# Substitutions in a minibinder against a HIT domain-containing protein

The target was a HIT domain-containing protein from Candidatus Gottesmanbacteria.

Target sequence: MSRDCVFCRIVSRSEPADIVFESKSYLAFMDKYPQSAGHLQLIPKTHYHWIYELPDMGEIFSLAQKITHAIIPVLGADHIALGTFGNEVPHAHIWIVPYYSKQYQIQEGRRSESRINQRQKLYKLIFLRLAKEVFV

Starting binder: KKVKPGEYKSEEDFDIYLDQIEEEQKKFYKKQFLKVVKKNEKTKNLSKKEKKKIVKAMIKKIFSGKYAPKGKFKDDSKKFFNDVLEEVMKEL

A model of the two together, with the target as the first chain:
């Protein structure tokens, strides 16, 4: 199960990902097919299928809350949608999905050169903001 | 031109906002790296010019996206800053 799991491979680094935060038990990275600019995945490093199978479900949601508070000012997001799933990828994960104003919804870059640069800038800014939260 | 959070009318406005955030982050990390360089045994006695050169290199290093933040929110560890300094010192 875990060797066939793409998120387990991201944890082991055998699958590439833009990792923005890592703790002893959890990993956060940029979604590969984002719903919006700055869409993150937050996962346990240990393979659990569903979020409620974690030994401490409250701990991962407390971390999701801290990440959310940190990235809202980085993105200038109106709010964040949180969701948890397990059907497509059977490894517990929390989607952290930024929502912008209704007048203008920002998609993370399309596959043009200027949009690829935007994704890399988003990655670096989120990375550095979460590094600040760890060390200050 | 400054763009306030949530006032995006175009992708250009979003890009401008991200540039504002990048500048704020550079100022923060510049201050933190200078504190580390002033206290580190290998760098504390260097000239002011040399310390500023090291800090600029540390800024360039972290904006490469090489390091993932590790630890707990509000961790007292300074490992991240020291690791960046050590890597820069190896290149000098």
């Amino acid at each position: 199960m875990s060797r066939d799991c793409v998120f387990c491979r991201i944890v082991s680094r055998s699958e590439p990902a833009d990792i923005v935060f890592e703790s002893k038990s959890y990993l956060a990275f940029m979604d590969k097919y984002p719903q919006s600019a700055g869409h993150l995945q937050l996962i346990p490093k240990t393979h659990y299928h569903w979020i409620y199978e974690l030994p401490d479900m409250g701990e991962i949601f407390s971390l999701a809350q801290k990440i959310t508070h940190a990235i809202i000012p980085v993105l200038g997001a109106d709010h964040i949608a949180l969701g948890t799933f397990g059907n497509e990828v059977p490894h517990a994960h929390i989607w952290i999905v930024p929502y912008y104003s209704k007048q203008y919804q920002i998609q993370e870059g399309r596959r043009s050169e200027s949009r690829i640069n935007q994704r890399q800038k988003l990655y670096k800014l989120i990375f550095l903001r979460l590094a600040k939260e760890v060390f200050v | 031109k400054k763009v306030k959070p949530g006032e995006y009318k175009s992708e250009e406005d979003f890009d401008i906002y991200l540039d504002q955030i990048e500048e704020e982050q550079k100022k923060f990390y510049k201050k933190q790296f200078l504190k580390v360089v002033k206290k580190n045994e290998k760098t504390k006695n260097l000239s002011k010019k040399e310390k500023k050169k090291i800090v600029k290199a540390m800024i360039k290093k972290i904006f490469s996206g090489k390091y993932a933040p590790k630890g707990k929110f509000k961790d007292d560890s300074k490992k991240f800053f020291n690791d960046v300094l050590e890597e820069v010192m190896k290149e000098l």

Every structure and effect described here was computed by a prediction model rather than measured.

## 1. Y67Q and F73N

Both substitutions fell in the binder's loop after helix 2. Y67 grazed target F127, while F73 packed against target F21, L63, K66, I67 and E133.

The predicted effect on binding was favorable, and this mutant became the current lead. Q67 only brushed target Q120 and K124, and N73 had no stable partner. Elsewhere, binder E22 gained a salt bridge to target K121, the G65 backbone hydrogen-bonded to target K124, and A68 packed on target Y123. Shedding the aromatic rings may have let the loop settle differently, though neither substitution can be credited alone.

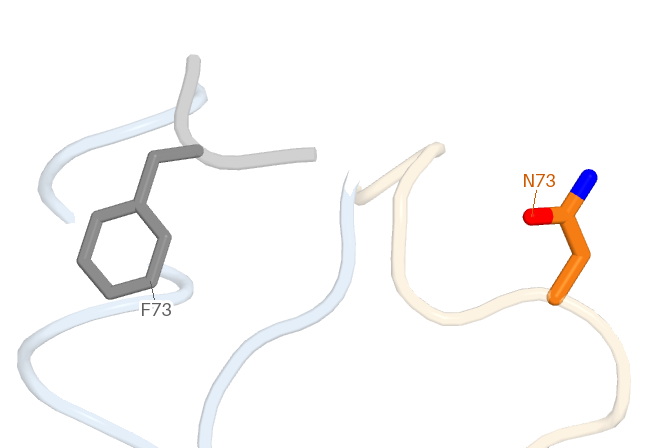
F73N with the old binder laid onto the new pose, the old side chain gray and the new one orange; target residues, blue in these close-ups, are too distant to appear. Here and below, any dashes link polar atoms that lie close in one sampled model; the text follows the consensus of the predictions, so the two can differ.

## 2. E11A and Y17F

In binder helix 1, E11 formed a salt bridge with target R115. Y17 hydrogen-bonded to the backbone of target P73 and packed on L75 and G76.

When it came to this pair, predicted binding got worse. A11 merely grazed target Y104, and F17 kept the packing but lacked the hydroxyl for the hydrogen bond. Binder F81 also left target F135. Either missing polar interaction could explain the decline.

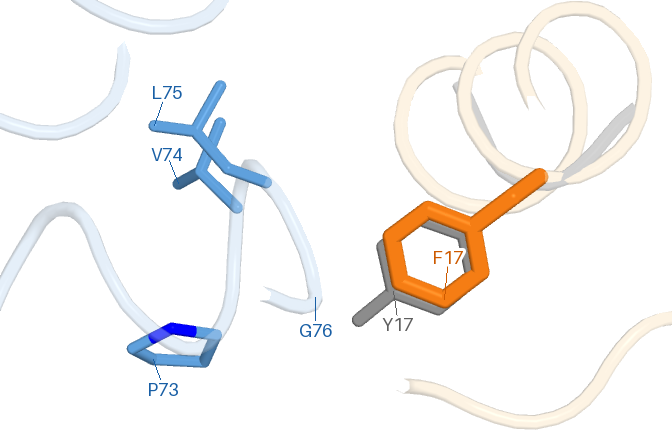
Y17F beside target P73, V74, L75 and G76.

## 3. F28Y

The binder was changed by F28Y, at a helix 1 position that lay against target K132. No net effect on predicted binding followed.

Y28 packed on the same lysine, so the added hydroxyl apparently contributed little. Binder K74 lost contact with target F127, and binder F81 with target F135, at no evident cost.

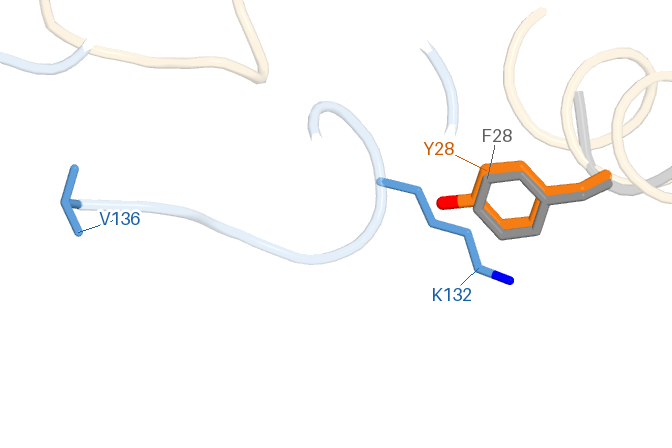
F28Y with target K132 and V136.

## 4. Y8R and I21M

Binder Y8, in the loop before helix 1, hydrogen-bonded to the backbone of target L75 and packed on G76, Y100, Y104 and I106. In helix 1, I21 touched target V74 and L125.

Against the current lead, this mutant lost on predicted affinity. R8 hydrogen-bonded to the backbones of target L75 and G76 but no longer reached Y104 or I106. M21 kept only V74, and binder E22 let go of target K121 and L125. The flexible replacements probably covered these nonpolar surfaces less well than the ring and the branched chain had.

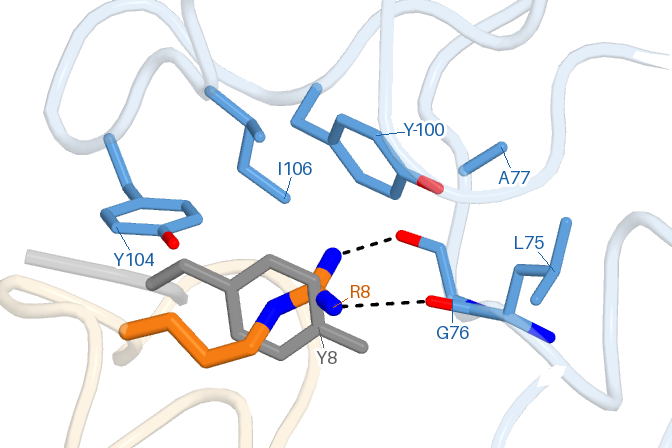
Y8R among target L75, G76, A77, Y100, Y104 and I106.

## 5. E11L and L18W

These helix 1 substitutions replaced E11, the partner of target R115, and L18, which nestled against target K121, L122 and L125.

The predicted effect was strongly unfavorable, and the lead stood. The mutant could not be placed on the target with confidence, so no new contacts could be read. Tryptophan may have been too bulky for the leucine's site, although the loss of the charge at position 11 came with it.

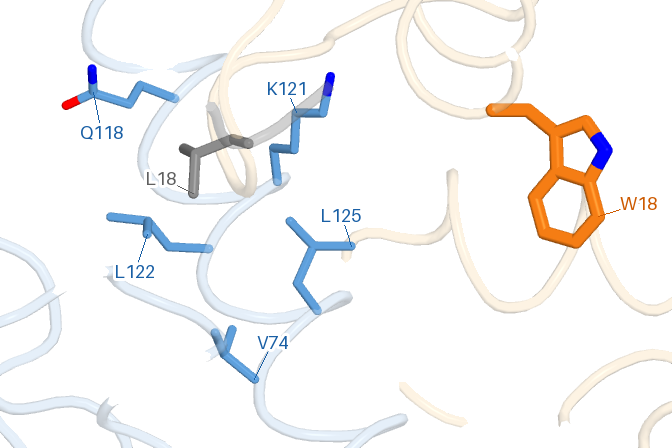
L18W laid onto the earlier design's pose, with target V74, Q118, K121, L122 and L125.

## 6. I62V

Binder I62, in helix 2, packed on target L128. With valine there, predicted binding stayed about where it was.

V62 still reached L128, suggesting that a slightly shorter branched side chain sufficed. The binder's Y8 gained a backbone hydrogen bond to target S101, while its A68 slipped off target K124. The lead was retained.

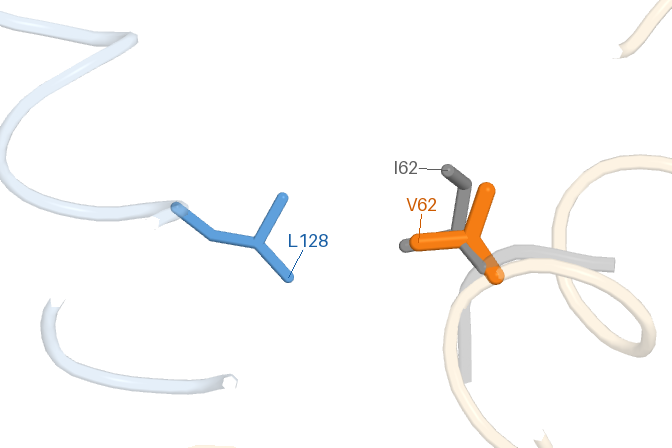
I62V next to target L128.

## 7. L18F and I62G

Here the binder was changed at two aliphatic residues: L18, against target K121, L122 and L125, and I62, against target L128. A large impairment of predicted binding followed.

No reliable pose emerged. Glycine removed a nonpolar side chain and could have destabilized helix 2, while phenylalanine may have crowded the leucine's site. Both aromatic replacements of L18 had now accompanied large losses, but neither had been tested alone.

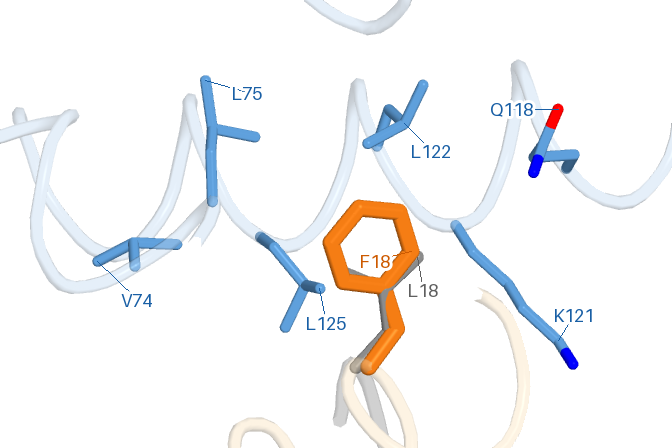
L18F with target V74, L75, Q118, K121, L122 and L125.

## 8. Q25L and A68E

Binder Q25, in helix 1, packed on target L125 and hydrogen-bonded to its backbone. The loop residue A68 lay against target Y123, K124 and F127.

This mutant roughly tied with the current lead on predicted affinity and was not kept. L25 traded the hydrogen bond for added packing on target R129. E68 only grazed target I19, and binder G65, K74 and F81 also lost contacts. The contacts do not explain why so many losses cost so little.

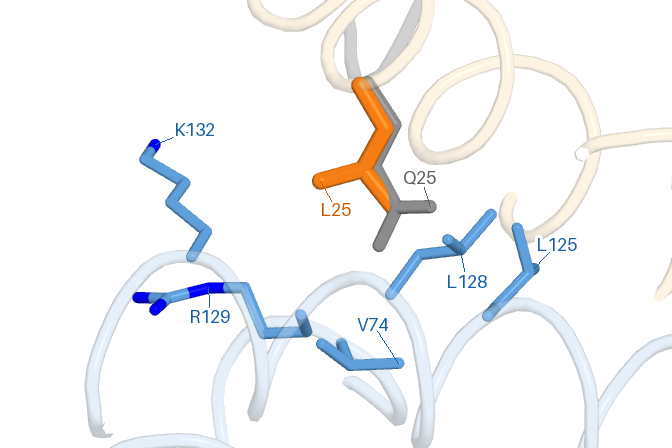
Q25L with target V74, L125, L128, R129 and K132.

## 9. F80V

In the current lead, F80 of binder helix 3 packed on target F127. Substituting valine was predicted to be unfavorable for binding.

V80 made no lasting contact with the target, and binder K74 also came off F127. Valine was probably too short to reach a surface that suited a large aromatic neighbor.

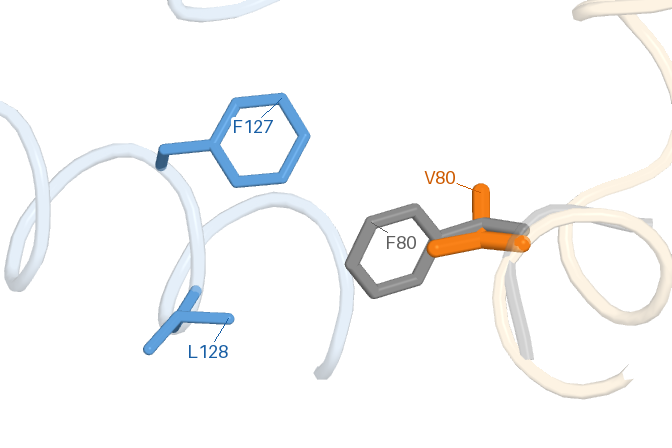
F80V near target F127 and L128.

## 10. Y17R and K70R

Binder Y17 combined a hydrogen bond to the target P73 backbone with packing on L75 and G76. K70, in the loop, had no stable partner.

With arginine at both positions, predicted binding got much worse. R17 kept the hydrogen bond but lost the packing, and R70 only brushed target A17 and I19. Binder L18 also lost target L122, and the loop loosened from target K124 and F127. Taken with the Y17F mutant, this suggested that the site favored ring and hydrogen bond together, though both mutants carried a second substitution.

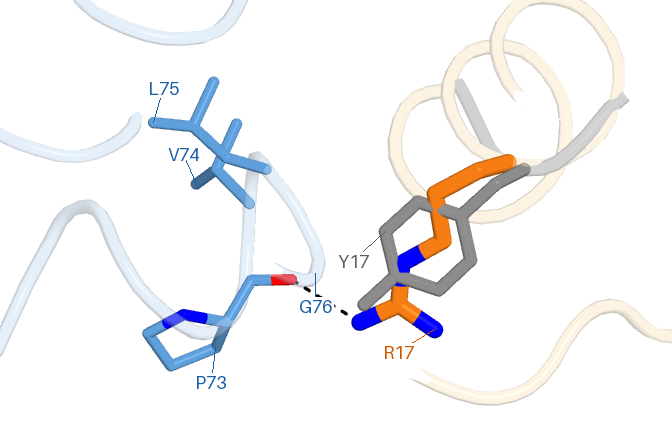
Y17R beside target P73, V74, L75 and G76.

## 11. F28Y and Y29Q

The binder was changed at two neighbors in helix 1. F28 rested on target K132, while Y29 packed on target L128 and hydrogen-bonded to the backbones of L128 and K132. The result was impaired predicted binding.

Y28 kept its contact, but Q29 lost the hydrogen bonds and scarcely reached L128. Since F28Y alone had been neutral, Y29Q was the likely cause. Glutamine apparently lacked the reach and flat surface of tyrosine.

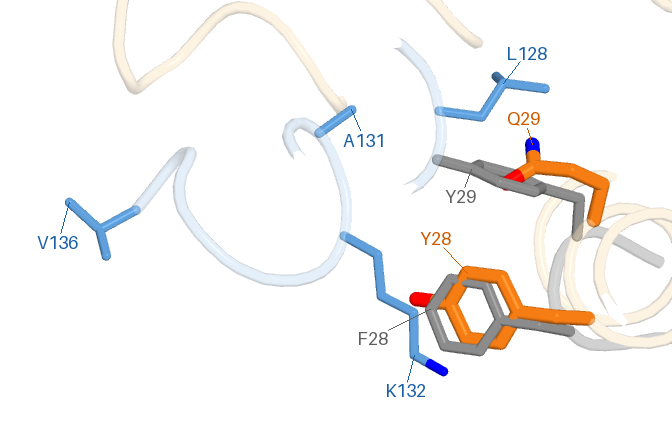
Y29Q and F28Y with target L128, A131, K132 and V136.

## 12. K66F and K74M

Two lysines in the binder's loop were replaced. K66 had only skimmed target N117 and Q120, and K74 packed on target F127.

This mutant won on predicted affinity and became the current lead. F66 packed against target Y123, K124 and F127, while M74 lay against target E22. Binder G65 and A68 gave up their contacts with target K124. A phenyl ring plausibly suited two aromatics and a lysine's aliphatic stem, but its share could not be separated from that of M74.

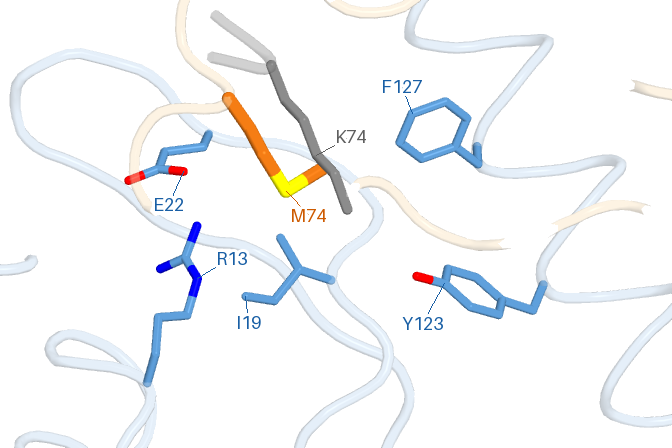
K74M with target R13, I19, E22, Y123 and F127.

## 13. Y17W and Q25I

Both helix 1 residues hydrogen-bonded to the target backbone, Y17 at P73 and Q25 at L125. Y17 also packed on target L75 and G76, and Q25 on L125.

The predicted effect was strongly unfavorable. W17 packed on target A37, L75, Y100 and L122 and moved its hydrogen bond to the L75 backbone. I25 packed on target V74 and L125 without a hydrogen bond, and binder F80 lost target F127. Broader contact evidently did not mean a better fit. The tryptophan may have shifted the helix, although the branched isoleucine could also have contributed.

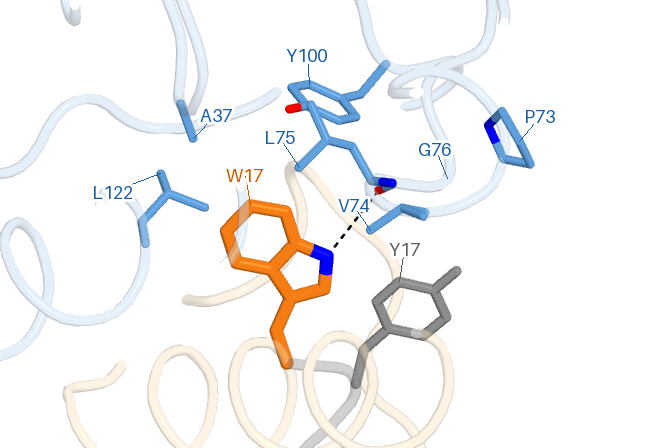
Y17W among target A37, P73, V74, L75, G76, Y100 and L122.

## 14. E11G

In the current lead, binder E11 of helix 1 no longer held a stable target contact. When it became glycine, predicted binding was essentially unchanged, and the lead stayed.

G11 had no partner either, while binder G71 gained a backbone hydrogen bond to target R13. The glutamate seemed dispensable in this background, which cautioned against blaming it alone for the losses in mutants 2 and 5.

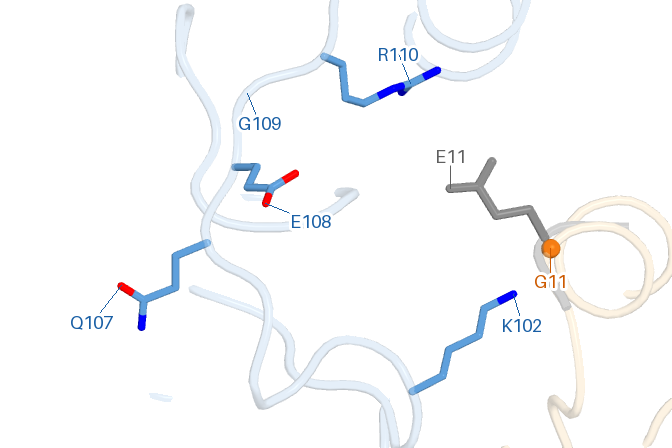
E11G with target K102, Q107, E108, G109 and R110.

## 15. D19Q

The binder was changed by D19Q, where the helix 1 aspartate formed a salt bridge with target K121. There was no net effect on predicted binding, and the substitution was not carried forward.

Q19 hydrogen-bonded to the same lysine, so a neutral polar partner appeared to serve about as well as a charged one.

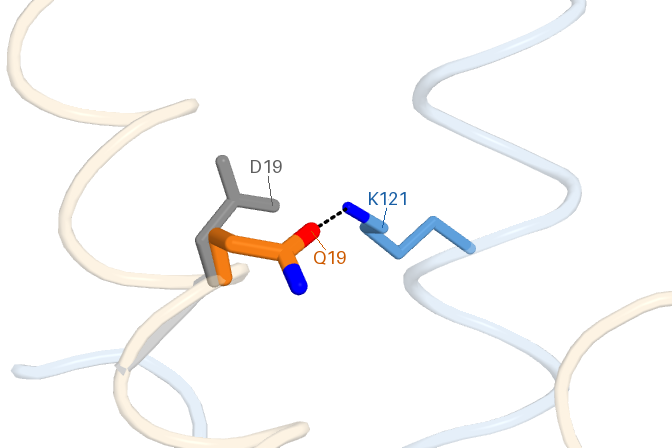
D19Q facing target K121.

## 16. S77I

Binder S77, in helix 3, touched target A131. Against the current lead, the S77I mutant won on predicted affinity and was kept.

I77 packed on both A131 and F135 of the target and made a backbone-to-backbone hydrogen bond with V136. Backbone hydrogen bonds also appeared from binder E11, G71 and N73 to target Y104, R13 and E22, respectively. The larger nonpolar side chain probably filled space that serine had left open and steadied the adjoining loop.

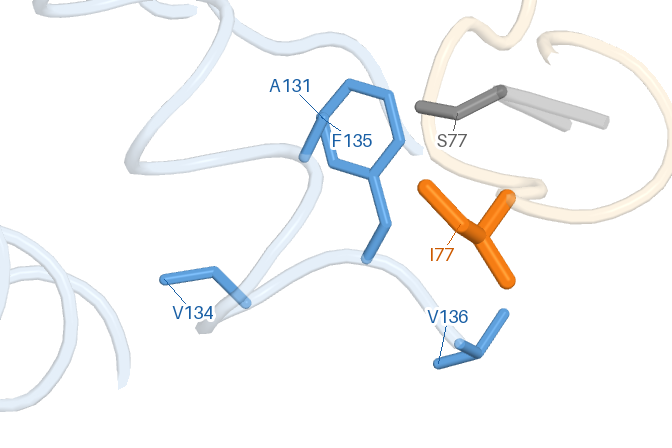
S77I with target A131, V134, F135 and V136.

## The resulting design

Mutant 16 was the best overall, carrying K66F, Y67Q, F73N, K74M and S77I. Its interface was modelled with confidence, and its predicted binding was far better than that of the starting binder.

Final sequence: KKVKPGEYKSEEDFDIYLDQIEEEQKKFYKKQFLKVVKKNEKTKNLSKKEKKKIVKAMIKKIFSGFQAPKGKNMDDIKKFFNDVLEEVMKEL

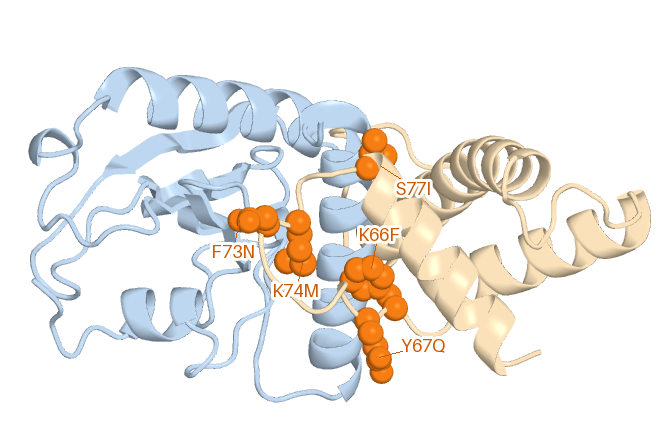
The final complex, with the target pale blue, the binder pale orange and the side chains that differ from the start as orange spheres.

## What this target wants from a binder

The predictions favored keeping the core contacts in and around binder helix 1. Tyrosines at 8, 17 and 29 paired ring packing with hydrogen bonds to the target backbone at L75, P73 and L128, while leucine at 18 fitted against target K121, L122 and L125. Binder I21 covered target V74 and L125, and F14 packed extensively but was never varied. Much of this evidence came from paired substitutions.

The gains came from the binder's loop and helix 3. Isoleucine at 77 suited target A131 and F135, and phenylalanine at 80 suited target F127. F66 with M74 was favored as a pair, as was Q67 with N73. There was latitude for glycine at 11, glutamine at 19, tyrosine at 28 and valine at 62.

The predictions argued against replacing the three tyrosines or shrinking F80 to valine. Aromatics at 18 and glycine at 62 also looked risky, having appeared only in mutants with large predicted losses.